# Tuning a minibinder against a Flavobacterium heavy-metal-associated domain

The starting design is a 69-residue helical minibinder that rests its second and third helices against a heavy-metal-associated domain-containing protein from Flavobacterium. Every structure and effect here comes from comparing predicted interfaces, so all of it is computed and none measured.

Target: MSVIATLVTSCKKEVAATDAIAKTETKVIAEAKKPAKASLTVEGMTCAIGCAKTIEEDLSKMEGVQKAVVDFDSKIASIDYDAAVLSPDNLVKTVTSAADGKTYSVSSVK

Starting design: SMERNLRIFLFESDRMLRKLERKDPKLARLFRKDIERFERMYEKEGMSKSKALRMFRRDMRFLRRYLNQ

Co-folded model of the target and the binder:
Amino acid sequence: MSVIATLVTSCKKEVAATDAIAKTETKVIAEAKKPAKASLTVEGMTCAIGCAKTIEEDLSKMEGVQKAVVDFDSKIASIDYDAAVLSPDNLVKTVTSAADGKTYSVSSVK
Amino acid sequence: SMERNLRIFLFESDRMLRKLERKDPKLARLFRKDIERFERMYEKEGMSKSKALRMFRRDMRFLRRYLNQ
């Protein structure tokens, strides 16, 4: 129970605790060393919520992904990522592995 | 019954939309578009009604999980 000293260094400890919170609530997003963009055409999406948003969440959770947006109407997943950390193959695998692994496929990578 | 399913669909959709409009208006707009899709599917004959209900339940499962975070 003797973490009272933490209060005076709370700016740093709060940053460290905030850092732990940032890992939990705010994905740690370092600036990309090799910023890149990918556009994946996703097949098999039948609804904007239960399909597109699920894929968007899965992509956004990946280390090295700065931003992911899945547009149901165009069927395109647009991903900003760090090419030093990820490759387009990693992105494709995440999409094709979503749900039961048999629902979605990627017909185009740009 | 189909009449009962439709009443449940409309009631649950409205209640969920009200919650979403406060917490995530962009998601509420997407859900409204999905509801319109499911309504069109529901009006078709045959298996479309079952598919519409399945897709509605997928949306509701996601939204309930999202709001419970």

The binder's L27, L30, F31, F62 and L63 surround I49, in a target loop, while its D34 and D59 hydrogen-bond to that loop's backbone. Binder F38 and M55 lie against target C47 and T46, respectively. Farther out, binder R37 leans on target F72, and binder R65 forms a salt bridge with target E57.

Mutations are always in the binder. Each mutant is made from, and compared with, the best design so far, which I call the working design.

## 1. M55E

According to the structural model, M55E sharply decreases binding. The methionine in helix 3 rests on target T46, whereas the glutamate mutant cannot be placed reliably. Putting a charge where a nonpolar side chain meets the target is probably costly. M55 stays.

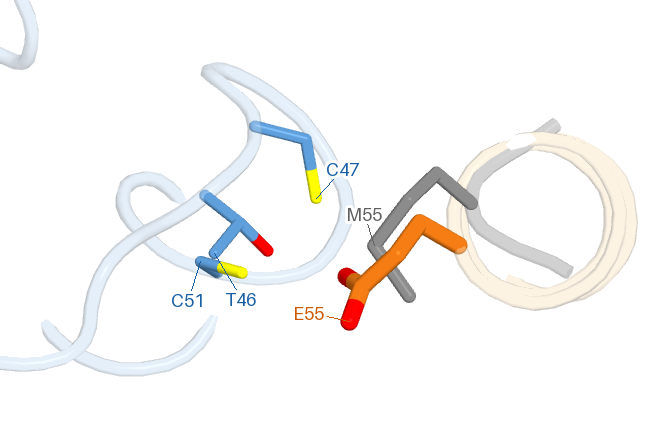
M55E laid onto the earlier pose near target T46, C47 and C51, with the old side chain gray, the new one orange and target residues blue. These views use one predicted model apiece and draw its polar contacts as dashes; only those that persist from model to model count as bonds in the text.

## 2. F31E, R37E, F62E, L63I

With these four mutations, predicted binding worsens drastically, and all are dropped. No trustworthy pose emerges. Binder F31, F62 and L63 normally touch target I49, and R37 touches target F72. Two glutamates beside the greasy isoleucine are a plausible cause, though no mutation is isolated.

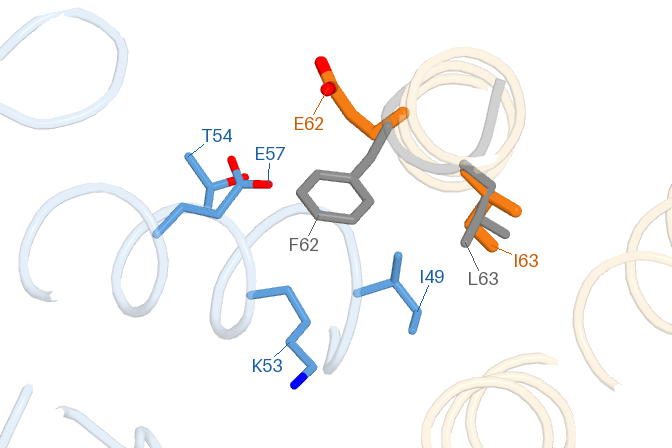
F62E and L63I laid onto the earlier pose beside target I49, K53, T54 and E57.

## 3. L27M, R54H, M55F

This mutant is predicted to bind more avidly than the starting design, and becomes the working design. Binder M27 keeps leucine's contacts with target I49 and K53, F55 still meets target T46, and neither residue at position 54 makes a lasting contact. Binder R58 also gains a hydrogen bond to the target's G50 backbone. The larger nonpolar face at 55 may help, but the three mutations share the credit.

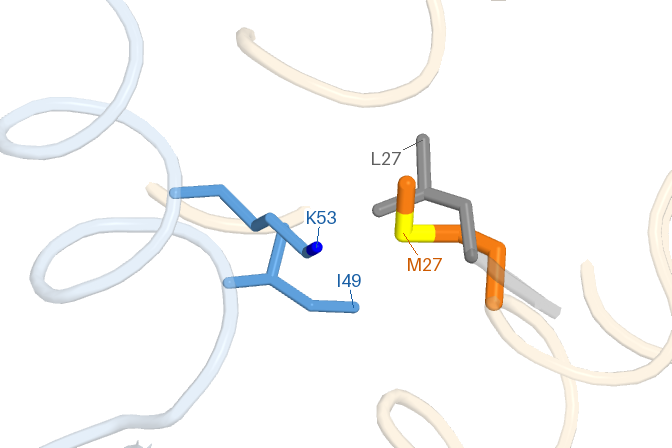
L27M beside target I49 and K53.

## 4. F62Y

In the model, F62Y leaves binding about unchanged. Tyrosine covers target I49 and K53 as phenylalanine does, so the extra hydroxyl appears tolerated, although binder M27 loses touch with target K53. The working design keeps F62.

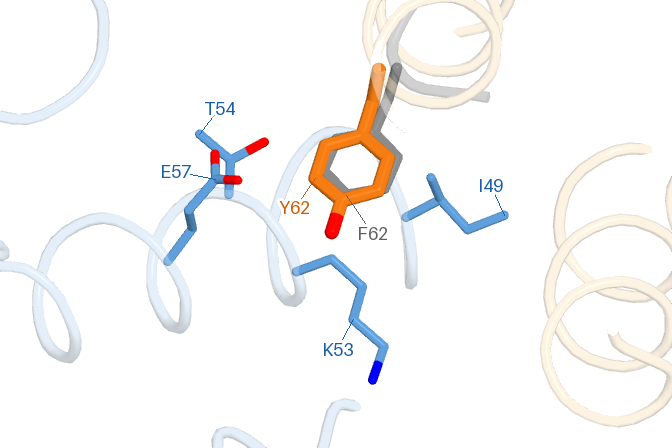
F62Y with target I49, K53, T54 and E57.

## 5. F55E, R57K, F62Y

For this trio, computed binding falls steeply, and the mutant is set aside without a dependable pose. Binder R57 has no stable target contact to lose, and F62Y alone is neutral in this background. That makes F55E, which replaces the ring against target T46 with a charge, the likeliest culprit, echoing mutant 1.

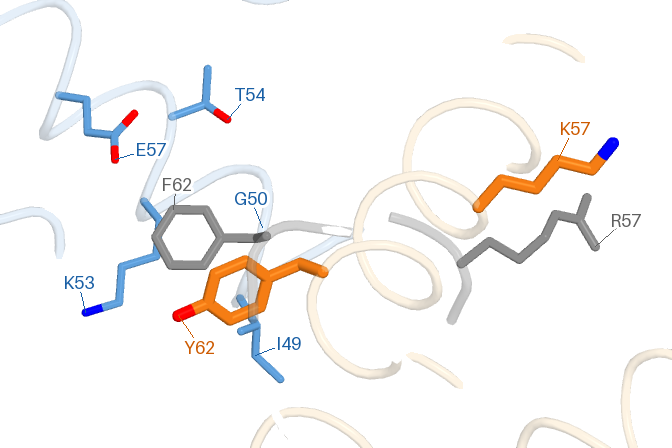
F62Y and R57K with target I49, G50, K53, T54 and E57.

## 6. R58M

The R58M mutant is predicted to bind more tightly than the working design, and replaces it. Arginine in helix 3 hydrogen-bonds to target Y104 and the G50 backbone; methionine instead nestles against target G50 and C51. Binder L30 loses contact with target A48. Apparently a flexible, nonpolar side chain is worth more here than those two hydrogen bonds, perhaps because it spares a charged group from shedding water.

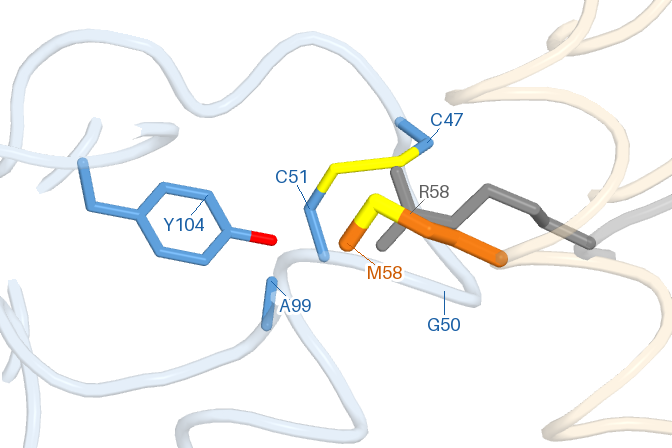
R58M among target C47, G50, C51, A99 and Y104.

## 7. F31Y, R37L, F38Q

The model has these helix 2 mutations greatly weakening binding, so none is kept. Binder Y31 still meets target I49, but L37 only grazes target T46 and F72, and Q38 gives up phenylalanine's hold on target T46 and C47. Binder M27 and M41 also lose target K53 and T46, respectively. Thinner coverage of the loop could explain the drop, though the blame cannot be divided.

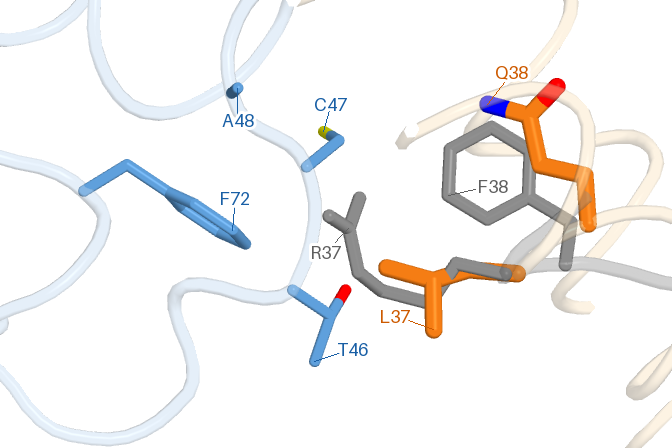
R37L and F38Q near target T46, C47, A48 and F72.

## 8. F62Y with M58 present

In this background, F62Y improves predicted binding and joins the working design. The ring still lies on target I49 and K53. Elsewhere, binder R37 gains a hydrogen bond to the target's T46 backbone and F55 reaches target T103, while D59 stops packing against target I49.

Tyrosine's own contacts do not explain the gain; a small shift across the interface might. Only position 58 distinguishes this from mutant 4, so a neutral mutation can be worth revisiting after a nearby change.

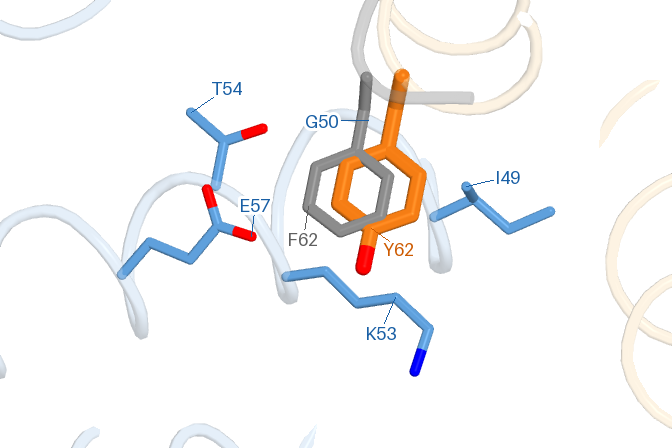
F62Y with target I49, G50, K53, T54 and E57.

## 9. F11K, M41L, K49A, F56L

This mutant is predicted to bind more strongly, and all four mutations carry forward. Binder positions 11, 49 and 56 have no persistent target contact before or after, and L41 merely brushes target T46, where methionine rests against it. The contacts do not account for the improvement. An effect on the binder's own fold is possible, but that is a guess.

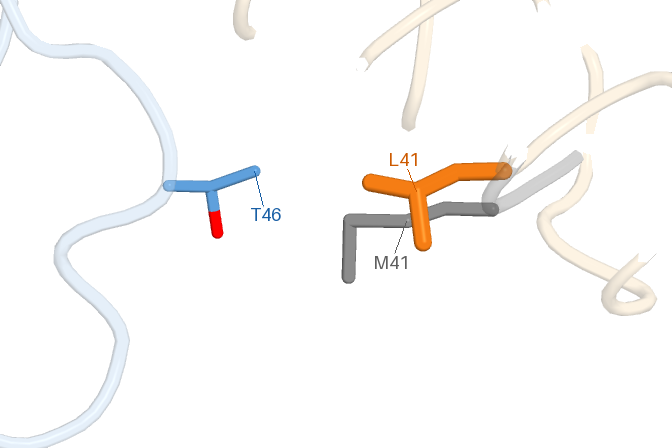
M41L beside target T46.

## 10. L30V, F31L, L41F, D59L

According to the model, this set severely reduces binding, and it is discarded. The mutant has no convincing pose. Binder L30 and F31, both against target I49, get smaller, while position 41 gets bulkier near target T46. Leucine at 59 also cannot make aspartate's hydrogen bond to the target's G50 backbone. Any of these could contribute.

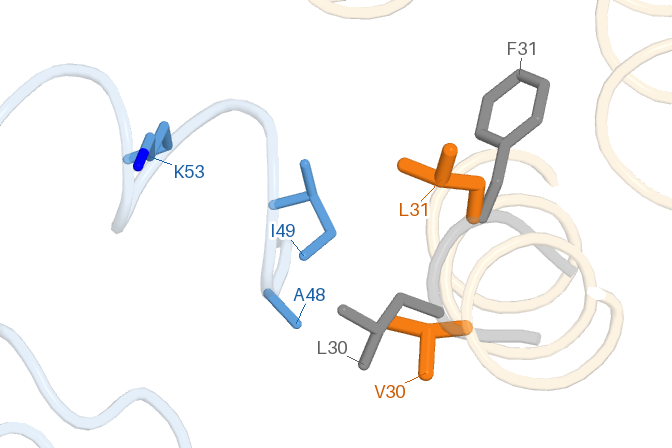
L30V and F31L near target A48, I49 and K53.

## 11. L30N

With L30N, predicted binding deteriorates badly, so leucine stays. Asparagine still touches target I49, while binder M27 loses target K53. The sizes are similar, but a polar amide is presumably a poor partner for isoleucine. Keeping a contact does not guarantee keeping its value.

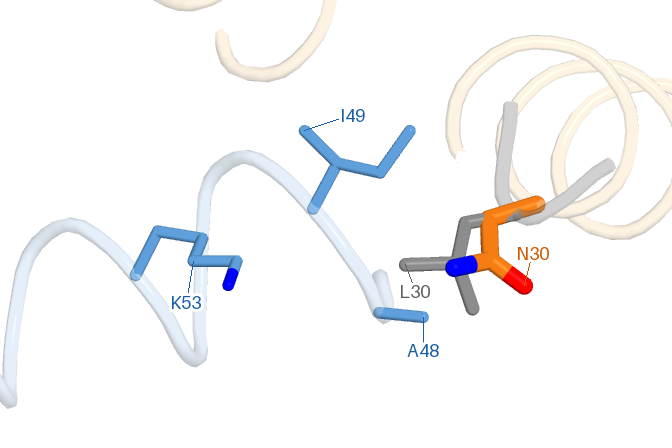
L30N near target A48, I49 and K53.

## 12. F38M, L41F, Y62A, R65F

This mutant is expected to bind far less well than the working design and is not kept. With no reliable pose, only the old contacts offer clues. It removes the ring on target T46 and C47, the ring on target I49 and K53, and the salt bridge to target E57, while enlarging binder position 41. The individual costs cannot be separated.

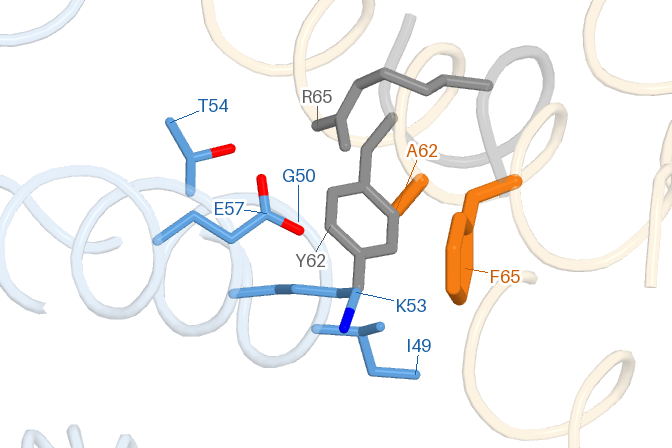
Y62A and R65F with target I49, G50, K53, T54 and E57.

## 13. F31L, D34N, F38V, L63F

In the model, these mutations cause a large loss of binding, leaving no credible pose and nothing to carry forward. Binder D34 normally hydrogen-bonds to the backbone of target A48 and I49, and a neutral amide may do that less well than a carboxylate. However, the mutant also reshapes two side chains around target I49 and shrinks the one covering target T46 and C47, so D34N cannot be singled out.

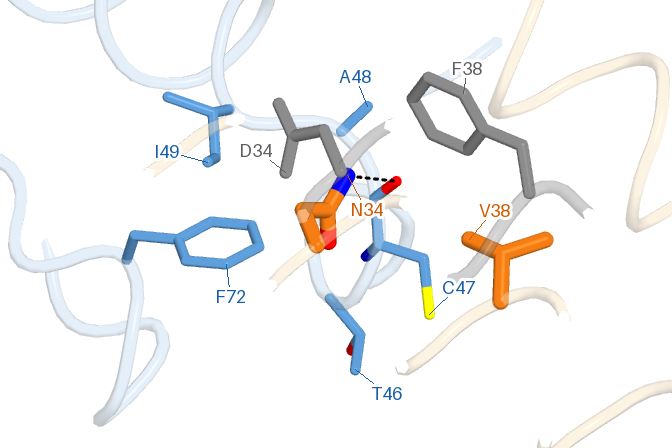
D34N and F38V near target T46, C47, A48, I49 and F72.

## 14. R37H

For R37H, computed binding drops sharply, and arginine is retained. It lies on target F72 and hydrogen-bonds to the target's T46 backbone, whereas histidine only skims T46. Binder D34 also loses its bond to the target's I49 backbone, and M27 loses target K53. Arginine's reach seems important, which fits the poor contacts of the shorter leucine in mutant 7.

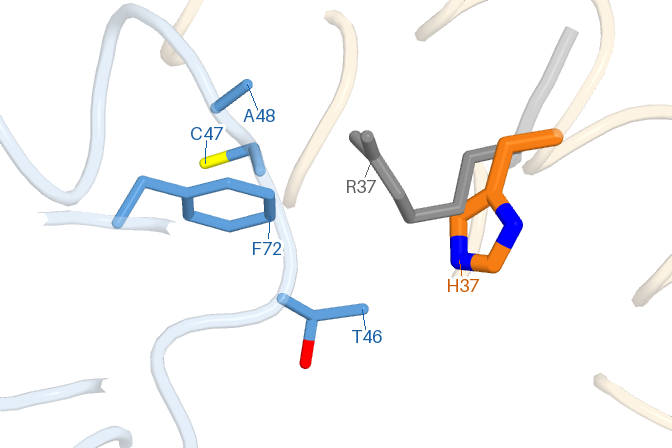
R37H near target T46, C47, A48 and F72.

## 15. F38N

The F38N mutant is expected to bind much more weakly, so F38 stays. Phenylalanine covers target T46 and C47, while asparagine makes no sustained contact. This single mutation suggests that the site needs nonpolar bulk, consistent with the glutamine in mutant 7 also losing contact.

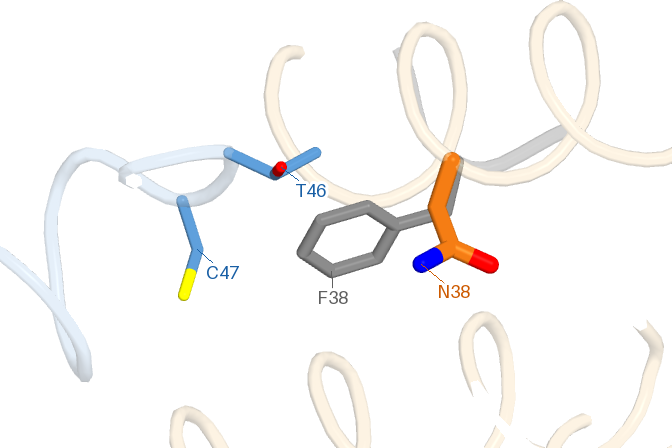
F38N beside target T46 and C47.

## 16. F55H

The model has F55H cutting binding substantially, and it is not adopted. Phenylalanine spans target T46, C47, C51 and T103. Histidine keeps the first two and adds a hydrogen bond to target T46, but loses the others. That bond apparently cannot repay the lost nonpolar surface. Along with the glutamate mutants, this points to a site that prefers hydrophobic residues.

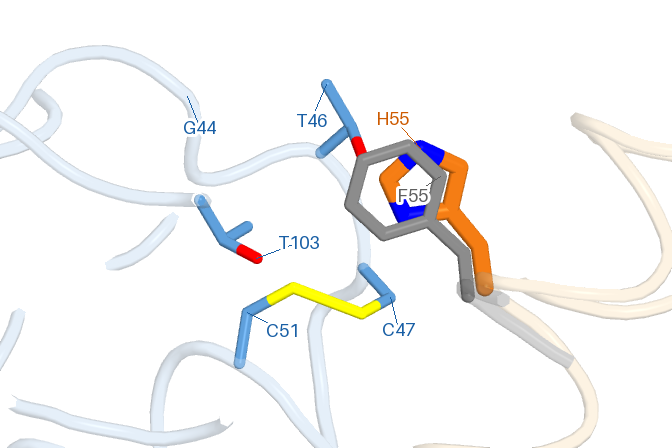
F55H among target G44, T46, C47, C51 and T103.

## 17. R65S

With R65S, predicted binding worsens, though less than with the other losing mutants. Serine is short and uncharged, and the salt bridge to target E57 disappears with nothing in its place. That pairing seems useful but secondary, and R65 stays.

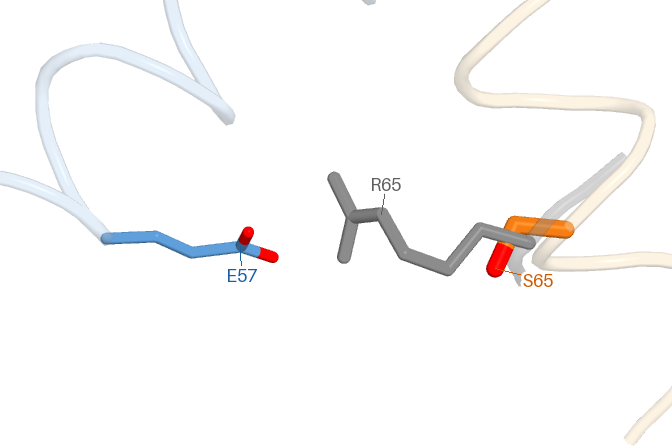
R65S opposite target E57.

## What this target wants

The best design overall is mutant 9, which has a confidently modelled interface and is predicted to bind far better than the start. It carries F11K, L27M, M41L, K49A, R54H, M55F, F56L, R58M and F62Y.

Final design: SMERNLRIFLKESDRMLRKLERKDPKMARLFRKDIERFERLYEKEGMSASKALHFLRMDMRYLRRYLNQ

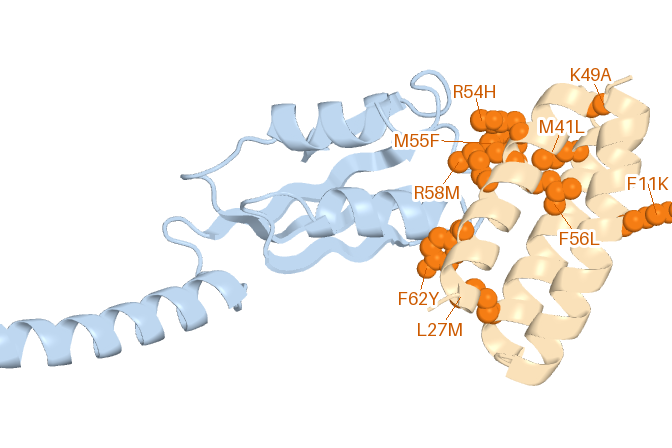
The final complex, with the target pale blue, the binder pale orange and side chains that differ from the start as orange spheres.

The predictions favor a nonpolar collar around target I49, built from binder M27, L30, F31, Y62 and L63, with tyrosine preferred at 62 once M58 is present. They also favor phenylalanines at binder positions 38 and 55 over target T46 and C47, and methionine at 58 against target G50, C51 and A99.

The favored polar residues have specific partners. Binder R37 reaches target F72 and the T46 backbone, and binder R65 pairs with target E57. Binder D34 and D59 bond to the loop's backbone, and binder H54 to target T103 in the final model, though none of those three is tested alone.

Going by the predictions, avoid polar or charged replacements at binder positions 30, 38 and 55, even ones that offer a hydrogen bond, and avoid shortening the arginines at 37 and 65.